Side-chain swaps in a nanobody against a Deinococcus CAP domain-containing protein

The target is a CAP domain-containing protein from Deinococcus: MPFETEVLRLTNQARARGWNCETQQWGGPALPPLQRDSRLEVAALAQSAGMALYGFFDHRSAVDGSTPSERVEATGLRARASGENIAAGQETPEEVVQGWLHSPGHCHNIMGDYTRVGVSYVYRQDSPYLRYWTQVFATPAE

The starting nanobody, numbered sequentially like the target: DVQLQASGGGSVQAGGSLRLSCVASQNLSDGVPMGWYRQVPGSQRERVALIANDNILYAGSVEGRFTISRDNAKNSIYLQMNNLKPEDSAVYYCRAWLKKSYWGQGTQVTVSS

Predicted complex (target, then binder):
Amino acid sequence: MPFETEVLRLTNQARARGWNCETQQWGGPALPPLQRDSRLEVAALAQSAGMALYGFFDHRSAVDGSTPSERVEATGLRARASGENIAAGQETPEEVVQGWLHSPGHCHNIMGDYTRVGVSYVYRQDSPYLRYWTQVFATPAE
Amino acid sequence: DVQLQASGGGSVQAGGSLRLSCVASQNLSDGVPMGWYRQVPGSQRERVALIANDNILYAGSVEGRFTISRDNAKNSIYLQMNNLKPEDSAVYYCRAWLKKSYWGQGTQVTVSS
Repeated sequence: MPFETEVLRLTNQARARGWNCETQQWGGPALPPLQRDSRLEVAALAQSAGMALYGFFDHRSAVDGSTPSERVEATGLRARASGENIAAGQETPEEVVQGWLHSPGHCHNIMGDYTRVGVSYVYRQDSPYLRYWTQVFATPAE
Repeated sequence: DVQLQASGGGSVQAGGSLRLSCVASQNLSDGVPMGWYRQVPGSQRERVALIANDNILYAGSVEGRFTISRDNAKNSIYLQMNNLKPEDSAVYYCRAWLKKSYWGQGTQVTVSS
């Protein structure tokens, strides 16, 4: 789990320091840290493992046809809002977080109005991209 | 089963261009990774390019010279190869992943000095 922990740390670092997704520069508003949530980690693992084992790269899972929000729902977490970032091929947490921050859609998830996050990394030698990364974000409905 | 047919190889002088095509026997969604590999005699196949949705990966030796693209209406991927060098000479294979991988038959590219 060191890679997942480092992805979380770098994500919260960008939020705390204030990354601006449009200018791709520091100096945006600081945001509260995201809290890790074990249910979101289950959803993230389902996606990273699914991509590695079934050889797809898509938000819609080829395993069972599920969407990101359906995977969150399947954990029993009731969410007001959820989001997902996926990546494949990057070798380090730093590479993957930098890639997401420099992609406006992914960046808006990282800098989004969420409270919880789950991260999963999967390596599979016999997969097209070898390394698969998923972040799942949510704000519980409570 | 999916069948893949590669074409477009040939002989060209260094600095020239070729475009390879790979046609799948059935429609594959954009999330199904497809790509190009190449092999010289006596070596293992090496990855040249991959595409799945917006995620494109190139081997360092071809980046900036080769472009992979996908046309789902034609069940096809392409490899545009520009500024070809003699070391690009190989049999080029296309590949697709649908839980297991499927390979095309290959198309020969020969680049002369």

All structures and binding outcomes here are computed predictions, and none has been measured.

1. How would binding shift if the binder took on N53Y, L98F and K99E? It is predicted to weaken greatly. In the starting design, our first parent, CDR2 residue N53 hydrogen-bonds to the target's D58 and the backbone of its F57, while L98 and K99 in CDR3 only graze target Y54. The candidate has no reliable bound structure, and the three swaps cannot be judged separately.

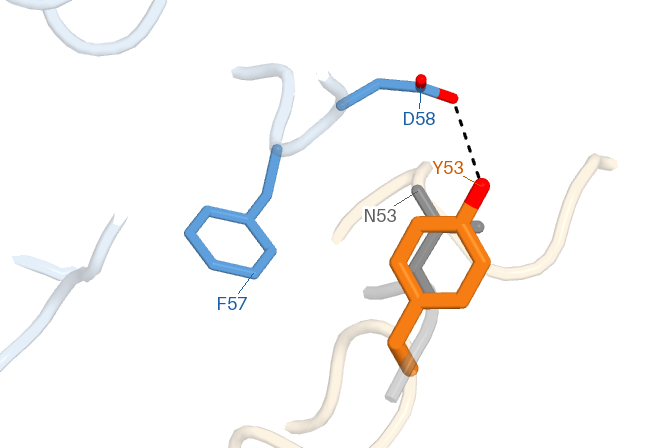
N53Y beside target F57 and D58, with the old side chain in gray, the new one in orange and target residues in blue. Each close-up shows one of several predicted models, with close polar atoms joined by dashes; the discussion ignores those that don't recur across predictions.

2. What verdict would you give G31E, N53D and D54G? Very unfavourable; predicted binding falls sharply. The parent's G31, in CDR1, forms a backbone hydrogen bond with target F57, which binder D54 just brushes. No dependable complex emerges. Two new carboxylates near target D58 may be repelled, though neither is tested alone.

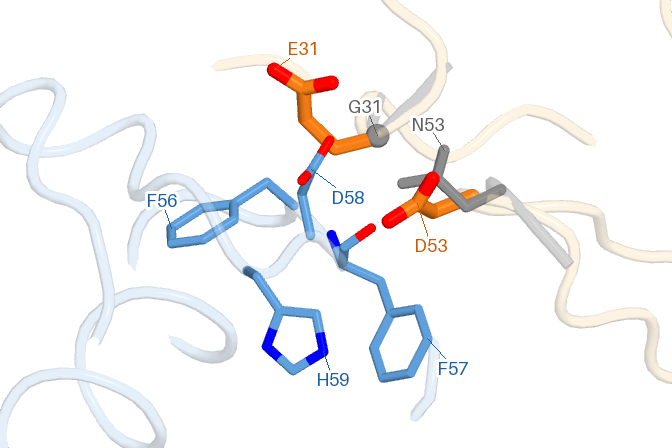
G31E and N53D laid onto the parent's pose, with target F56, F57, D58 and H59.

3. Is the N53S variant predicted to strengthen or weaken binding? To weaken it, leaving the binder's placement uncertain. Serine can donate a hydrogen bond, but it is shorter than asparagine and probably cannot reach both target D58 and the F57 backbone.

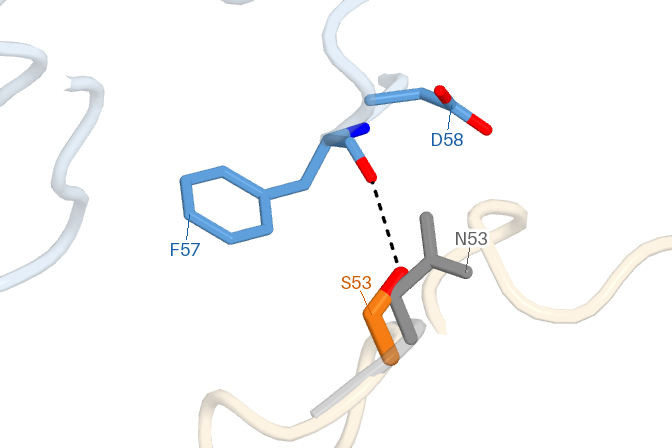
N53S with target F57 and D58.

4. What is the predicted effect of W97E on binding? Strongly negative. The parent's W97, in CDR3, rests against target P128, and the candidate finds no convincing pose. Proline stacks well with aromatic rings, so a flexible, charged glutamate is likely a poor substitute.

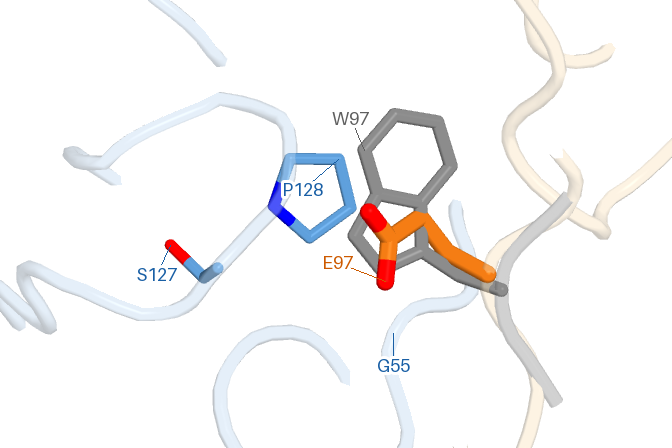
W97E laid onto the parent's pose, with target G55, S127 and P128.

5. How would binding shift with N55M? It would probably weaken a great deal. In CDR2, N55 lies against target F57 and Y129, hydrogen-bonds to the backbone of target A88, and uses its own backbone to bond to Y129. The candidate has no settled pose. Methionine cannot replace the amide's bond to A88, which may explain the loss.

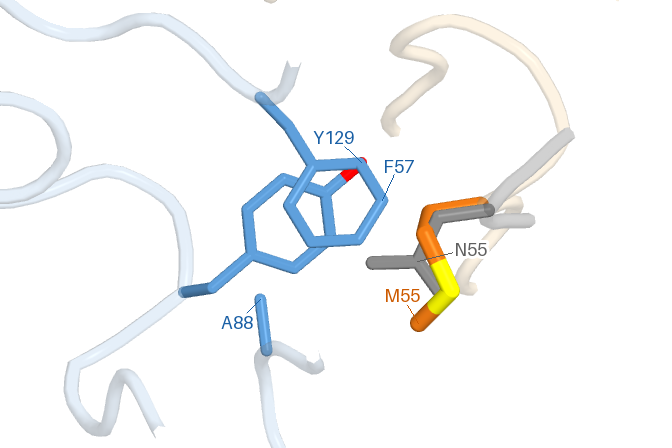
N55M with target F57, A88 and Y129.

6. What verdict would you give L57M? Neutral; predicted binding is about flat, and the parent stays. Like leucine, methionine at this CDR2 position leans on target Y129, and it also reaches target G89. Elsewhere, binder K99 settles against target Y54 while binder L50 loses touch with target P128, so gains and losses may cancel.

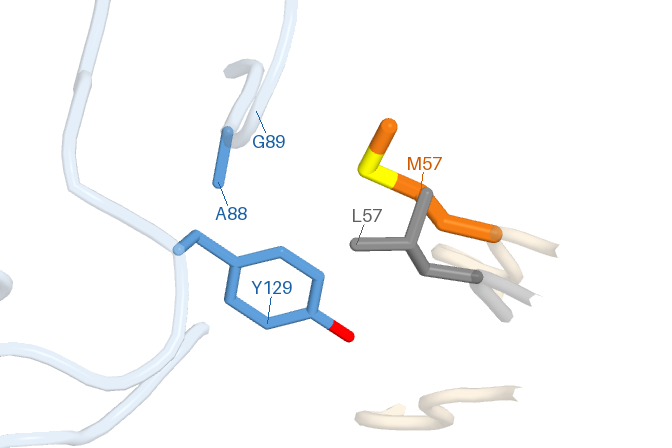
L57M with target A88, G89 and Y129.

7. Is L57D predicted to strengthen or weaken binding? To weaken it severely. The parent's leucine covers part of target Y129, whereas the aspartate candidate cannot be placed with confidence. Shielding a negative charge from water beside that ring is probably costly.

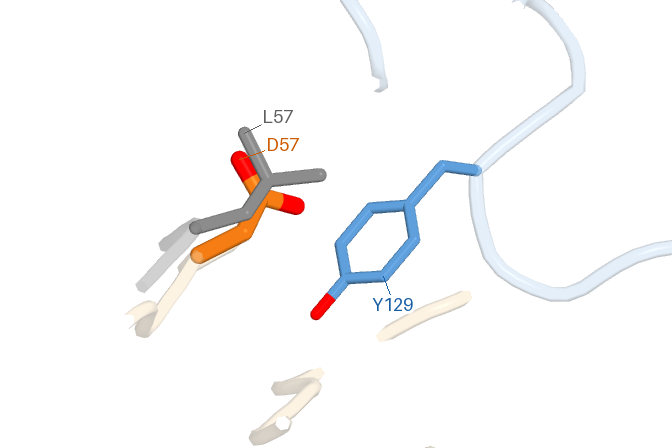
L57D with target Y129.

8. What is the predicted effect of V32S? Strongly positive, and this candidate becomes the parent. Neither valine nor serine at this CDR1 position makes steady contact with the target, so contacts do not explain the gain. The small polar residue may help the loop present its neighbours, G31 and P33.

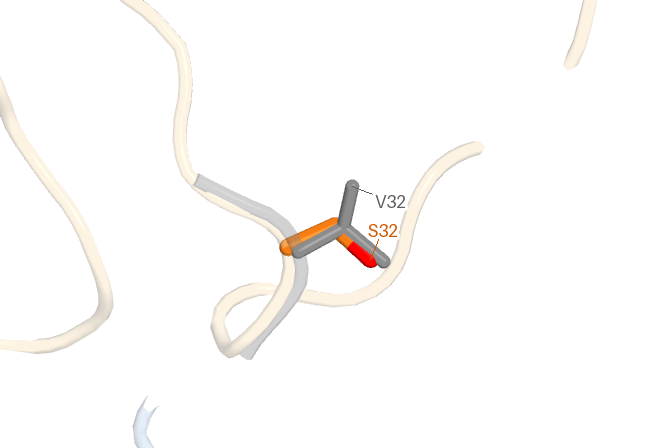
V32S, with no target residue close enough to be drawn.

9. How would binding shift if this parent took on W97F? It would likely weaken. Phenylalanine still meets target P128, as tryptophan does, but with a smaller ring. Together with W97E, this suggests that the site rewards a broad aromatic surface.

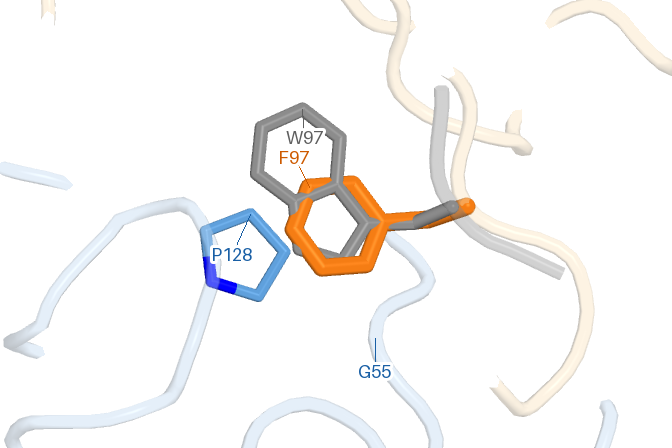
W97F with target G55 and P128.

10. What verdict would you give N53F? Very unfavourable; modelled binding drops steeply. The ring lies against target F57 and D58, but both of asparagine's hydrogen bonds are gone. Nonpolar contact seems a poor trade where the target offers a carboxylate and a backbone group.

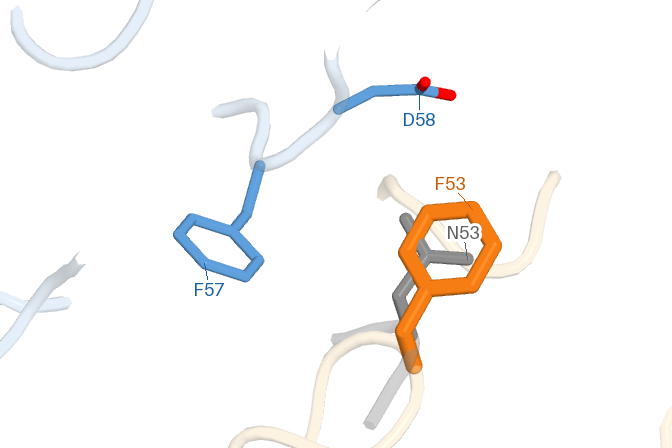
N53F with target F57 and D58.

11. Is the variant with P33L, N53L and L57P predicted to strengthen or weaken binding? To weaken it greatly, with no trustworthy pose. The parent's P33 nestles among target G55, F56, P128 and Y129. The swaps add bulk there, remove the N53 amide and put a rigid proline beside target Y129, and any of these could contribute.

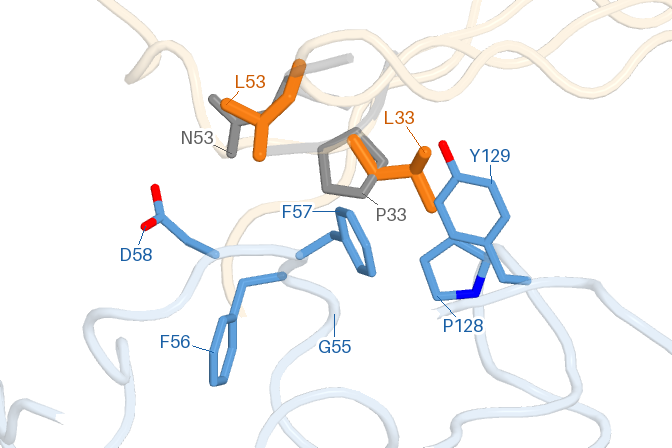
P33L and N53L laid onto the parent's pose, with target G55, F56, F57, D58, P128 and Y129.

12. What is the predicted effect of L57T? Positive, so threonine is carried into the new parent. It touches target Y129 only lightly, less than leucine does, so added contact cannot explain the gain. Threonine is uncharged and suits β-strands, which may help this stretch of the binder hold its shape.

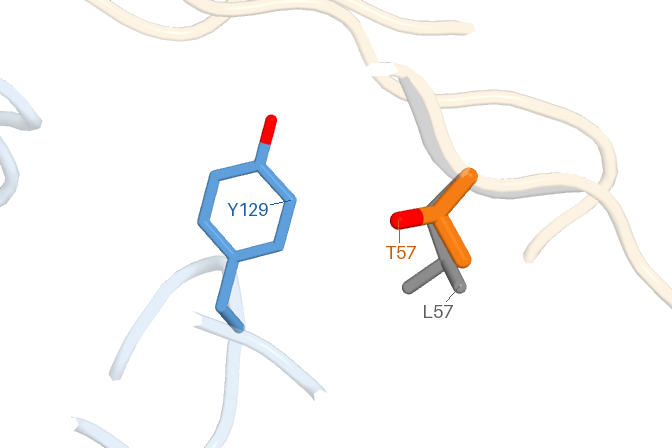
L57T with target Y129.

13. How would binding shift with G31M, N53H and W97Y? It would probably weaken sharply. These swaps alter the binder's backbone partner for target F57, its amide at target D58 and its ring against target P128. No credible complex results. Earlier single swaps make positions 53 and 97 plausible causes, but the blame cannot be divided.

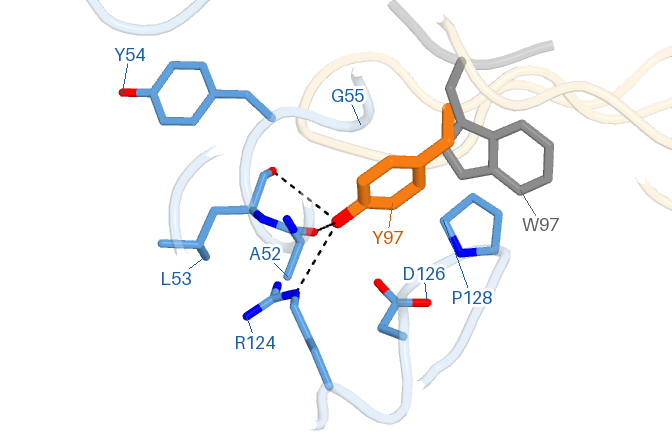
W97Y with nearby target residues, including Y54, G55, D126 and P128.

14. What verdict would you give P33E? Very unfavourable; predicted binding plunges and the pose becomes uncertain. Proline fits among target G55, F56, P128 and Y129, a largely nonpolar patch where glutamate is probably too long and too highly charged.

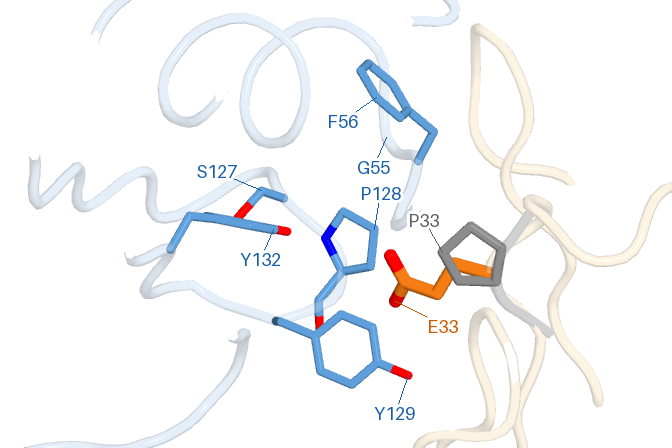
P33E laid onto the parent's pose, with nearby target residues including G55, F56, P128 and Y129.

15. Is K99F predicted to strengthen or weaken binding? To weaken it. Lysine in this parent lies along target Y54, and phenylalanine does too, while binder N55 gains a hydrogen bond to target Y129. The contacts do not account for the decline, but an aromatic partner for Y54 brings no evident benefit.

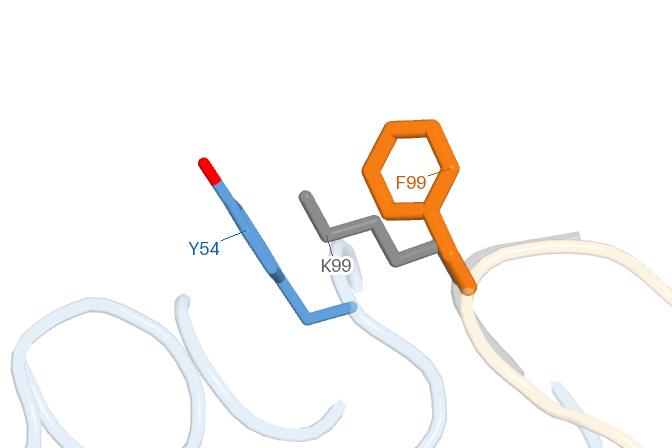
K99F with target Y54.

16. What is the predicted effect of S29G, P33A and K99G together? Positive, and all three pass to the new parent. CDR1 position 29 has no steady target contact before or after. A33 keeps only P128 of proline's packing partners but forms a backbone hydrogen bond with target G55, plausibly through the NH that proline lacks. G99 trades lysine's packing for a backbone bond with target Y54. Binder R95 also gains a salt bridge to target D126, and W97 now reaches G55. Smaller side chains may let the backbones approach, though no single swap can be credited.

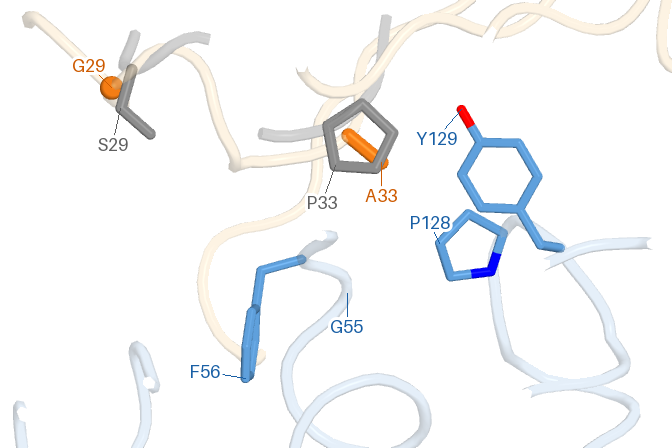
P33A and S29G, with target G55, F56, P128 and Y129.

17. How would binding shift if G99K restored the lysine? It would probably stay about the same, so the parent keeps glycine. The backbone bond to target Y54 gives way to side-chain packing, and the two seem interchangeable. This suggests that the previous gain comes mainly from P33A, S29G or both.

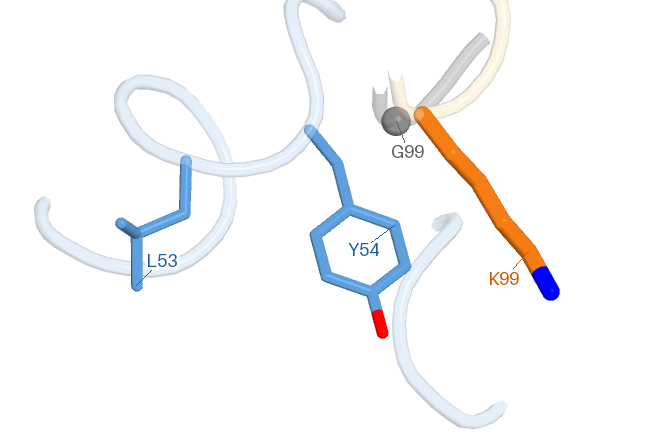
G99K with target L53 and Y54.

18. What verdict would you give L50R, I51L and L98V? Very unfavourable; predicted binding falls far, with no well-defined complex. In CDR2, the parent's L50 presses against target P128 and Y129 and I51 just grazes Y129, while L98 only skims target Y54. A long, charged arginine at the nonpolar contact is the likeliest cause, but it is not tested alone.

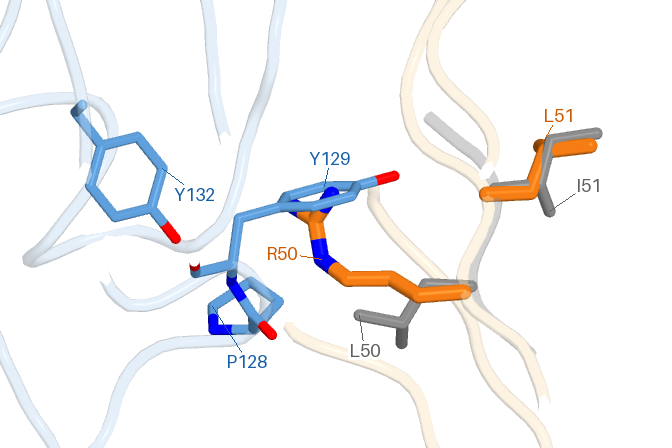
L50R and I51L laid onto the parent's pose, with target P128, Y129 and Y132.

The best design overall is candidate 16, which carries S29G, V32S, P33A, L57T and K99G. It has a confidently modelled interface and is predicted to bind far better than the start: DVQLQASGGGSVQAGGSLRLSCVASQNLGDGSAMGWYRQVPGSQRERVALIANDNITYAGSVEGRFTISRDNAKNSIYLQMNNLKPEDSAVYYCRAWLGKSYWGQGTQVTVSS

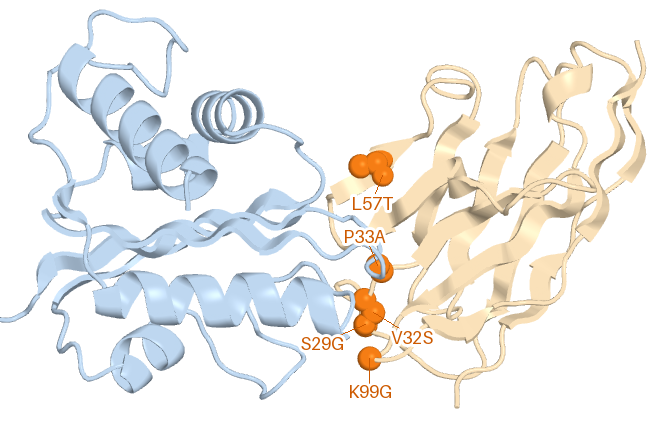
The final complex, with the target in pale blue, the binder in pale orange and the side chains that differ from the start as orange spheres.

The predictions favour a binder that grips two neighbouring stretches of this target. Along target Y54 to D58, they favour hydrogen bonds: the backbones of binder G31, A33 and G99 pair with F57, G55 and Y54, and the N53 amide serves both D58 and the F57 backbone. A second amide, N55, bonds to the backbone of target A88.

Around target P128 and Y129, they favour uncharged cover from the large W97 ring, L50, the small A33 and A52, and T57, which rests against Y129 in the final model. Polar links complete the site: binder R47 bonds to the P128 backbone, the backbones of A52 and N55 bond to Y129, and R95 pairs with target D126. Away from direct contact, serine is preferred to valine at binder position 32.

The predictions count against replacing N53 or N55, shrinking W97, putting phenylalanine at 99, or placing an acidic side chain at 33, 57 or 97, beside the target's proline and tyrosine.